Side-chain swaps in a nanobody against a bacterial DUF4325 domain-containing protein

Target sequence: MSKIDISKDFSEYPAGRYRVDGEYSGEVFREDLLVPNLLKSDVVEIVFDGSMGYGSSFLEEAFGGLVRLGKFTKEILHQKLSLKYKEDPYLIEEVWHYIDSAKVQA

Starting nanobody: EVQLVESGGGLVQPGGSLTLSCAASGSDVSKYLMAWYRQAPGKKRELVAGITPSGFPFYMDSVKGRFTISRDNAKNSVYLQMNSLRAEDTAVYYCTADSFFDADNDSDNYWGQGTLVTVSS

This is the structural model for those sequences.
């Protein structure tokens, strides 16, 4: 089991969609932190507390992109991801919506 | 669709002040996370400040105490007051709008064309 605390391990202010938008964008989080941890561990816990700036473009790119780019299936992600956010569980529902609704891109 | 137009950039000496404005059109941005990014020549683009739909501002550490973000929803506009400017603040500044997890799960974000701020002695 590995843990990603976004505020400590990535940024207190994650924002933007693509790497060209900034170094704390959804693409950067997905490629540099999330995917490596998903490959090395059976379960990855993600803690959202402590950060601000979770726009929908960040969340969709980071998590929807796992499925859209063909890296993981939603079934596997439901087994491997543990999402934690004490202050707003609605954000967790939004993240699962992006995972569950994503289509693999050709 | 949201269109964003920045203004207020220019040349200023160190220690000076500028106010950047961002006028939004095409949609009401009151439900959006609004933010300012900047990109200096040869550097990566970086978040400077953001403001939530409820009006809660946040800032990168290097600008805290010097910059103030605000929004005026009646004018569909966002502002960045920049005080005590330094040479490292020189960059093209971009206004952005991003949905904030309520807006029908819209995941699109929008960028203005940018306004240049030059801080030079």
């Amino acid at each position: 089991m590995s843990k990603i605390d976004i505020s400590k391990d990535f940024s207190e202010y994650p924002a933007g969609r693509y790497r060209v938008d900034g170094e704390y964008s959804g693409e950067v989080f997905r490629e540099d932190l999330l995917v490596p941890n998903l490959l090395k561990s059976d379960v990855v816990e993600i803690v959202f507390d402590g950060s601000m700036g979770y726009g929908s473009s960040f969340l969709e790119e980071a998590f929807g992109g796992l499925v859209r780019l063909g890296k993981f299936t939603k079934e596997i992600l439901h087994q491997k991801l543990s999402l934690k956010y004490k202050e707003d569980p609605y954000l967790i529902e939004e993240v699962w919506h992006y995972i569950d609704s994503a289509k693999v891109q050709a | 669709e949201v269109q964003l137009v920045e203004s207020g950039g220019g040349l200023v000496q160190p220690g000076g002040s500028l106010t950047l404005s961002c006028a939004a059109s095409g949609s009401d941005v009151s439900k959006y996370l609004m933010a300012w990014y900047r990109q200096a020549p040869g550097k990566k683009r970086e978040l400077v400040a953001g403001i939530t739909p409820s009006g809660f501002p946040f800032y990168m550490d290097s600008v805290k105490g010097r910059f103030t973000i605000s929004r005026d929803n009646a004018k569909n506009s966002v502002y960045l007051q920049m005080n005590s400017l330094r040479a490292e603040d020189t960059a093209v500044y971009y206004c952005t709008a991003d949905s904030f997890f309520d807006a029908d799960n819209d995941s699109d974000n929008y960028w203005g064309q940018g306004t240049l701020v030059t801080v030079s002695s």

The site on the DUF4325 protein centered on target residues Met52 to Glu60, where a loop runs into a helix. The binder's CDR3 lay against target Ser56 and Ser57 and reached target Asp88, Glu94 and His97, while its framework met the target around Ala15 and Asp21.

All structures and outcomes here were computed from predicted interfaces, and none was measured. Numbering is sequential along each chain rather than by an antibody scheme, and residues belong to the binder unless marked as the target's. Each trial was compared with the incumbent, the best design up to that point.

Trial 1 tried Leu33 to Gln, Phe58 to Ala and Asn105 to Phe; binding dropped, per model. Leu33 had rested on target Gly53, Phe58 on target Tyr13, Met52 and Gly53, and Asn105 had hydrogen-bonded to target His97. The variant could not be placed reliably, so lost packing and hydrogen bonding were only plausible causes.

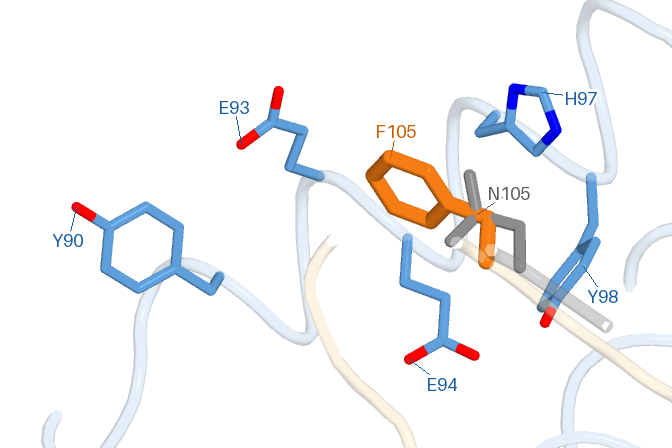
Asn105 to Phe, with the old side chain gray, the new one orange, and target residues including Glu94 and His97 blue. These views use one predicted model apiece and draw its polar contacts as dashes; the text goes by what most predictions agree on, which may be fewer bonds.

In trial 2, Phe101 to Asp was predicted to benefit binding, and the variant became the incumbent. The phenyl ring had lain against target Asp88 and Glu94, with the backbone bonded to target Ser56. Aspartate gave up these contacts and put a negative charge near target Glu94, so the contacts did not explain the gain.

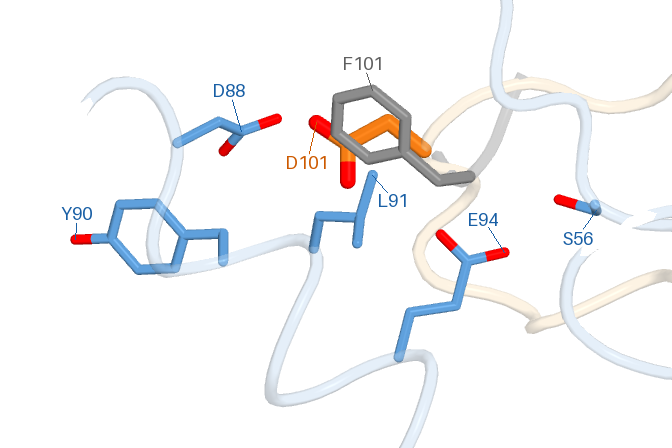
Phe101 to Asp beside target Ser56, Asp88 and Glu94.

Trial 3 evaluated Asp104 to Asn, and the computed call was neutral. Neither residue kept a steady contact with the target, which probably made the charge unimportant. Asp104 stayed.

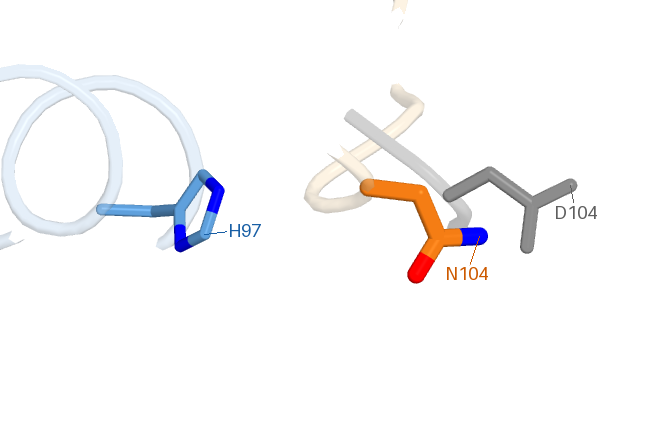
Asp104 to Asn with target His97.

Carrying Asn109 to Thr, the trial 4 binder was expected to attach less firmly. Threonine kept the hydrogen bond to target Ser57 but not asparagine's packing there. Leu33, Tyr37 and Phe58 also lost packing, which new contacts from Phe100 and Asp102 apparently did not offset.

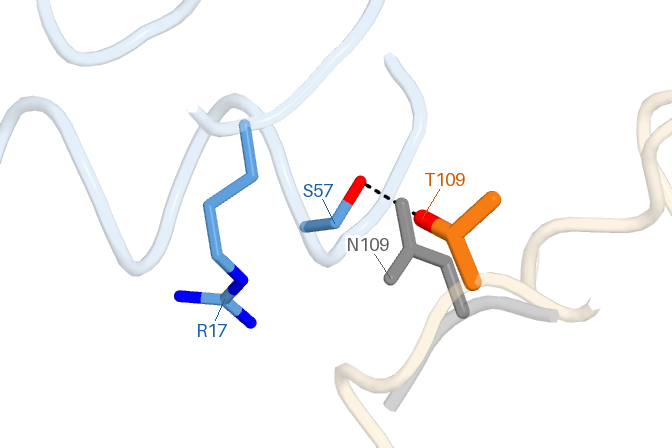
Asn109 to Thr beside target Arg17 and Ser57.

Trial 5 tried Tyr59 to Asn, Ser99 to Asn and Asp106 to Thr; modelled binding fell sharply. Tyr59 and Asp106 had only grazed the target, whereas the Ser99 backbone had bonded to target Ser56. A larger residue might have disturbed that close approach, but the variant had no dependable placement to show it.

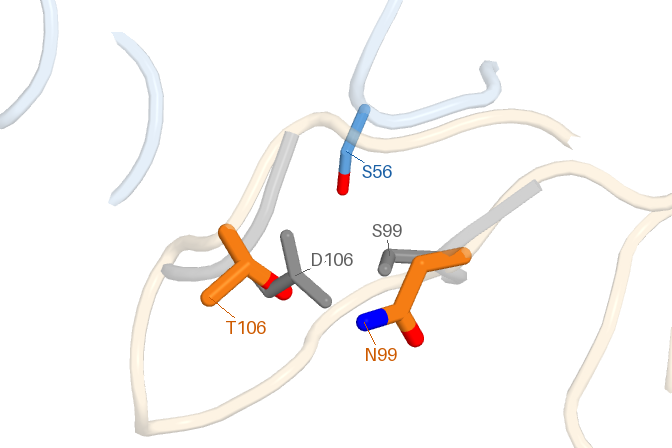
Ser99 to Asn and Asp106 to Thr with target Ser56.

In trial 6, Ser99 to Asn, Asp101 to Ser and Ser107 to Gly were together predicted to be very harmful, and the binding geometry was uncertain. Ser107 had bonded to target Arg17 and nestled against target Ser56, Glu60 and Tyr98. Asn99 recurred from the previous trial, making it a suspect without isolating it.

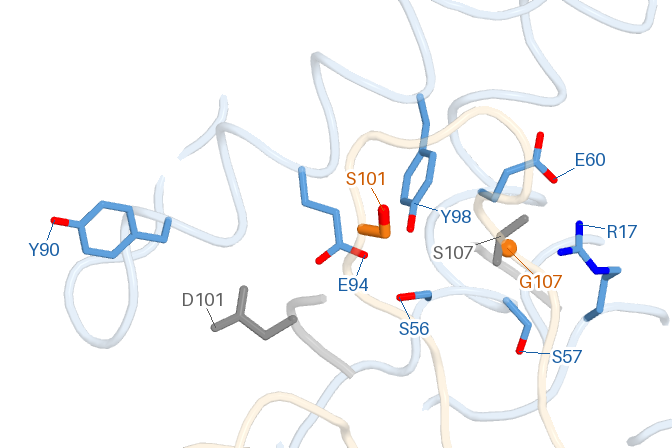
Ser107 to Gly and Asp101 to Ser with target Arg17, Ser56, Glu60 and Glu94.

Trial 7 evaluated Asp108 to Leu, and the computed call was strongly unfavorable. Asp108 had merely brushed target Arg17, yet the variant gave no convincing complex. Direct contacts did not account for so large a loss; the aspartate may have supported the shape of CDR3.

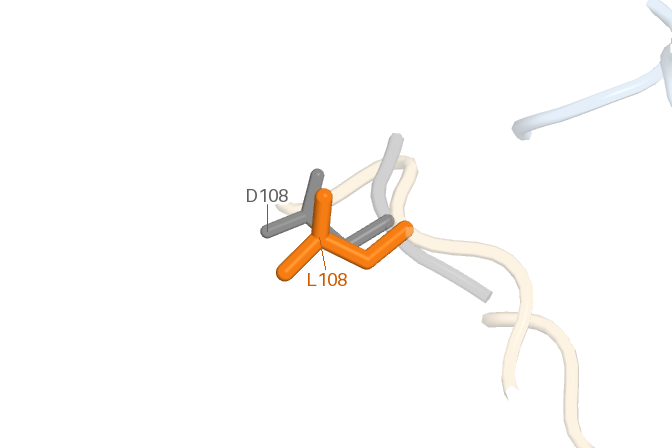
Asp108 to Leu, with no target residue near enough to draw.

With Leu33 to Phe, Ser99 to Arg and Asp101 to Leu, the trial 8 binder was expected to attach far less firmly. The first two swaps added bulk where the incumbent met target Gly53 and Ser56. Crowding was a reasonable inference, though the new contacts could not be established.

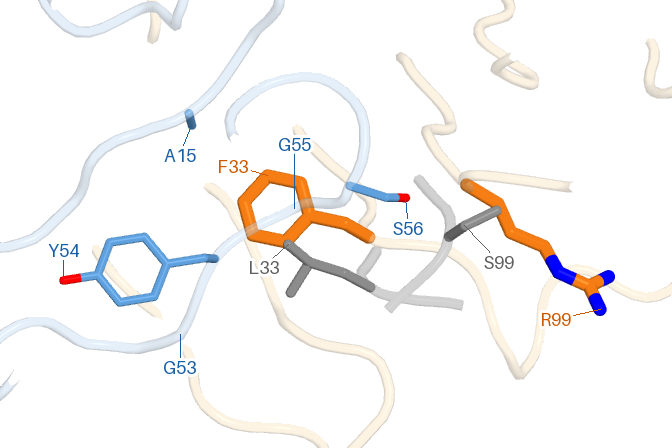
Leu33 to Phe and Ser99 to Arg along target Gly53 to Ser56.

Trial 9 tried Phe56 to Lys, Asn105 to Gly and Ser107 to Gly; binding rose greatly, per model, and all three entered the incumbent. Lys56 gave up the ring's contact with target Met52, and Leu33, Tyr37 and Phe58 lost some packing. Gly105 bonded to target His97 through its backbone, and Gly107 kept the backbone bond to target Arg17. Glycine allows backbone angles that other residues resist and may have let CDR3 settle better, but no single swap could be credited.

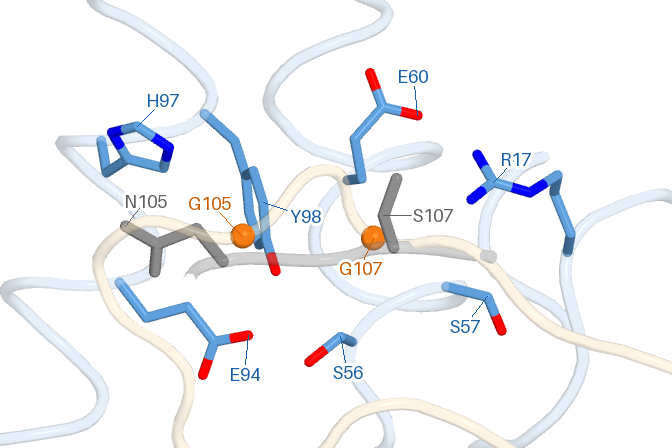
Ser107 to Gly and Asn105 to Gly with target Arg17, Glu60 and His97.

In trial 10, Phe100 to Tyr, Asp101 to Ser and Asp102 to Ser were predicted to harm binding. Either ring at 100 lay against target Tyr54. Ser101 removed a negative charge near target Asp88 and Glu94, and Ser102 leaned on the latter. However, Gly105 lost its bond to target His97, perhaps outweighing the relief.

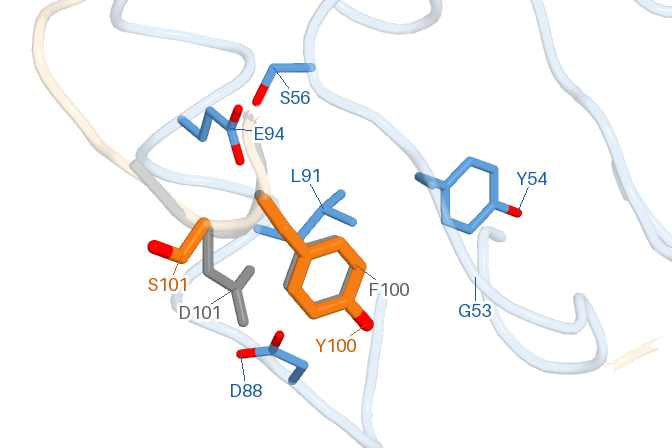
Asp101 to Ser and Phe100 to Tyr with target Tyr54, Asp88 and Glu94.

Trial 11 evaluated Asn109 to Ser, and the modelled call was unfavorable. Asparagine had both bonded to and packed against target Ser57, which the shorter serine hardly reached. Together with the threonine result, this suggested that the amide's reach and shape mattered.

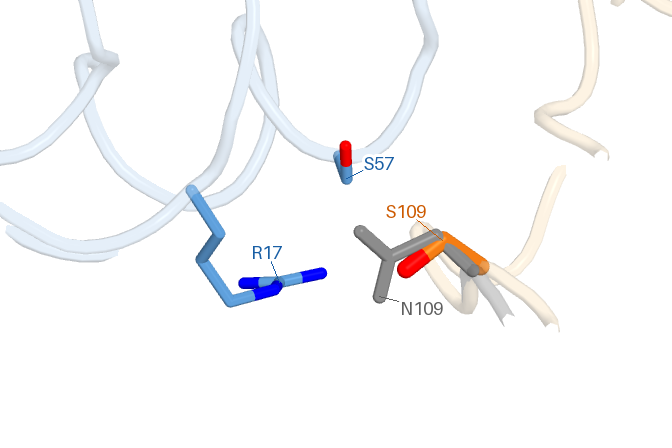
Asn109 to Ser beside target Arg17 and Ser57.

Carrying Asp102 to Ser alone, the trial 12 binder was expected to hold less firmly. Both residues touched the target only lightly, but the bond from Gly105 to target His97 vanished again, even as Asp101 lost its close approach to target Glu94. Asp102 may have helped position the loop, and its loss could have accounted for trial 10.

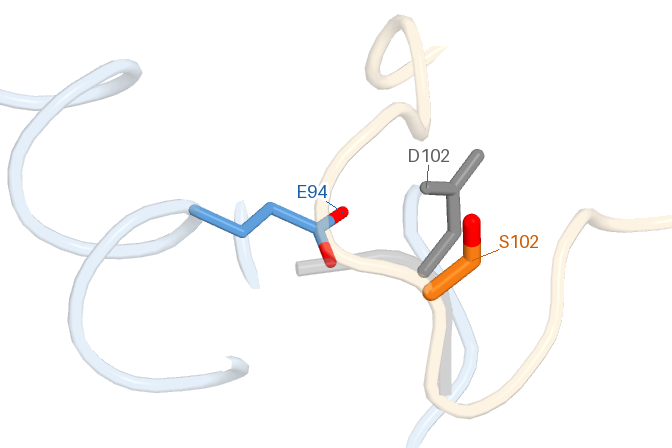
Asp102 to Ser near target Glu94, with the old binder laid onto the new pose.

Trial 13 tried Ser99 to Gly, Ala103 to Ser and Asp104 to Asn; predicted binding dropped steeply. Position 99 lost its backbone bonds to target Ser56, and position 103 its packing against target Tyr90 and Glu94. Tyr37, Arg45 and Leu47 also lost contacts, while Asp106 came near the like-charged target Glu60, suggesting that the whole binder had shifted.

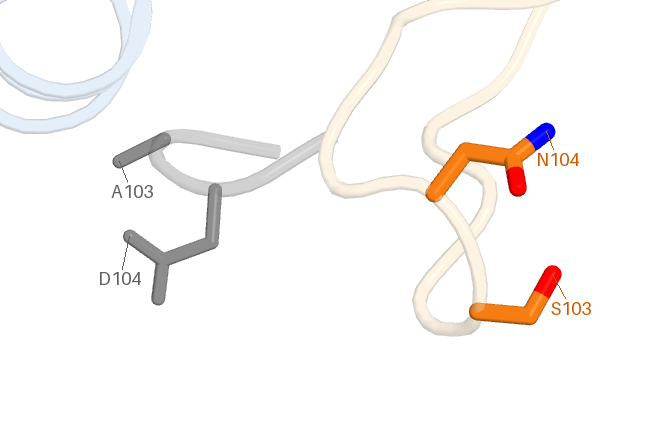
Ala103 to Ser and Asp104 to Asn, with the old binder laid onto the new pose and no target residue in range.

In trial 14, Ser99 to Gly, Asp101 to Ser and Asp104 to Asn were predicted to be beneficial, and all were carried forward. Gly99 kept the backbone bonds to target Ser56, and position 104 still only skimmed target His97. Where Asp101 had faced like charges, Ser101 hydrogen-bonded to target Asp88 and, through its backbone, to target Glu94. A neutral hydroxyl plausibly suited this acidic patch, though the swap was not isolated. The contrast with trial 13 also cast suspicion on Ser103.

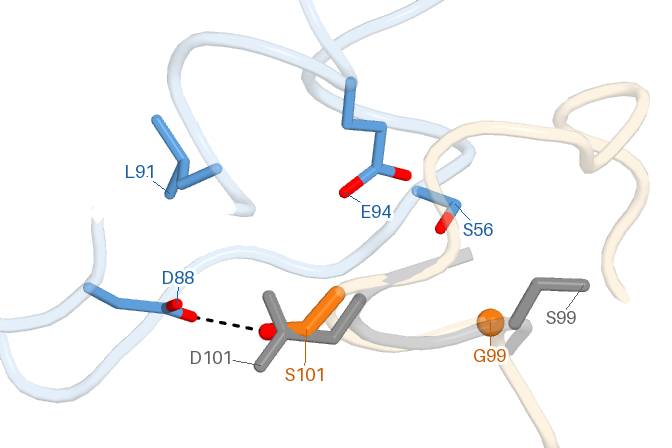
Asp101 to Ser and Ser99 to Gly with target Ser56, Asp88 and Glu94.

Trial 15 evaluated Phe58 to His, Asp98 to Glu and Ser101 to Tyr, and the computed call was strongly unfavorable. No trustworthy arrangement emerged. Phe58 had covered target Met52, and Asp98 had bonded to the backbone of target Ser56 and Ser57 at the start of a helix, a natural seat for a short carboxylate. Glutamate may have overreached, or tyrosine may have been too large for serine's place.

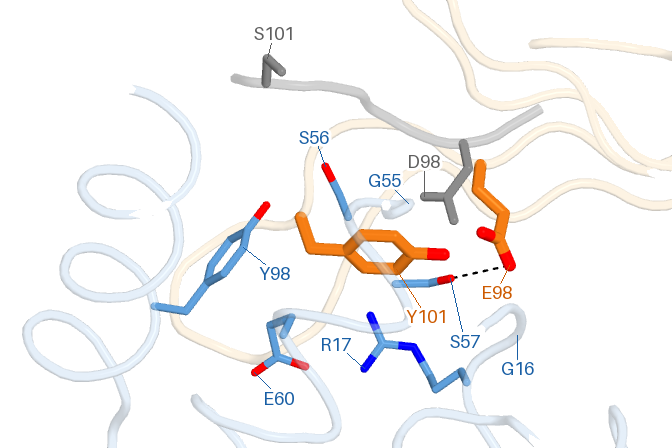
Asp98 to Glu and Ser101 to Tyr with target Gly55, Ser56 and Ser57.

With Leu33 to Arg, the trial 16 binder was expected to attach much less firmly. Leucine had made only glancing contact with target Tyr54 and Gly55. A long, charged side chain may not have fitted there, although the variant's position was too uncertain to tell.

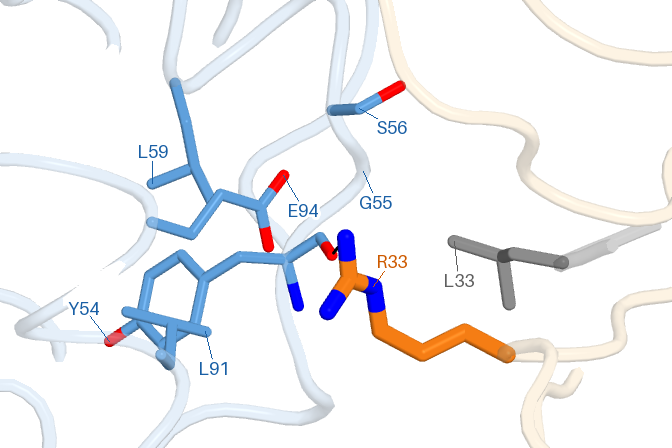
Leu33 to Arg near target Tyr54, Gly55 and Ser56.

Trial 17 tried Ser101 to Thr; binding fell heavily, per model, with no reliable complex. Threonine retains a hydroxyl like the one that had faced target Asp88, so its extra methyl group presumably crowded the site or altered the loop's backbone.

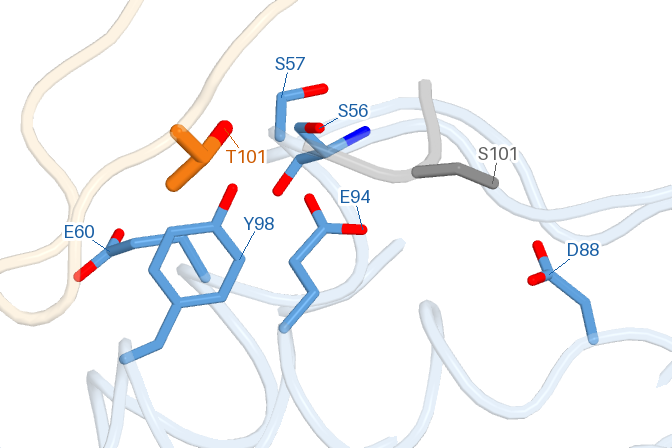
Ser101 to Thr near target Asp88 and Glu94, with the variant laid onto the earlier pose.

In trial 18, Tyr59 to Leu, Gly99 to Asp and Asn104 to Phe were predicted to be very harmful. Position 59 stayed marginal, and Phe104 gained packing against target Glu93, Glu94 and His97. But positions 98, 99 and 100 each lost some contact with target Ser56, and Lys64 lost its bond to target Tyr13. New packing at the edge apparently could not repay a loosened center.

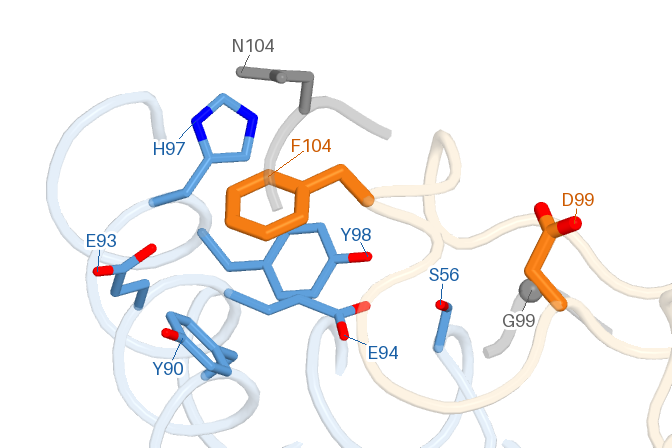
Gly99 to Asp and Asn104 to Phe with target Ser56, Glu93, Glu94 and His97.

The best design came from trial 14 and was predicted to bind far better than the start. Its net swaps were Phe56 to Lys, Ser99 to Gly, Phe101 to Ser, Asp104 to Asn, Asn105 to Gly and Ser107 to Gly.

Final nanobody: EVQLVESGGGLVQPGGSLTLSCAASGSDVSKYLMAWYRQAPGKKRELVAGITPSGKPFYMDSVKGRFTISRDNAKNSVYLQMNSLRAEDTAVYYCTADGFSDANGDGDNYWGQGTLVTVSS

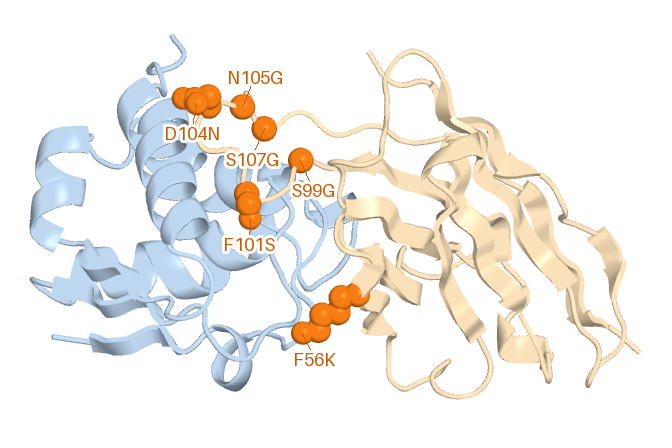
The final complex, with the target pale blue, the binder pale orange and side chains that differ from the start as orange spheres.

Against this target, the predictions favored a CDR3 that bonded largely through its backbone. Asp98, Gly99 and Phe100 held target Gly53 to Ser57, supported by the amide of Asn109. A small, unbranched serine at 101 suited target Asp88 and Glu94, Ala103 and Gly105 met target His97, and Gly107 met target Arg17, although the glycines and Ser101 were only introduced in combinations. Outside CDR3, the modelled interface used Tyr37 and Leu47 on target Ala15, an Arg45 salt bridge and Trp111 packing at target Asp21, Phe58 on target Met52, and Met60 and Lys64 at target Tyr13.

The predictions also favored keeping Leu33, Asp102 and Asp108, despite their modest contacts. Single swaps argued against Arg33, Thr101, Ser102, Leu108, and serine or threonine at 109. Every combination with a residue larger than serine at 99 was predicted to bind far worse, so that position seemed best kept small.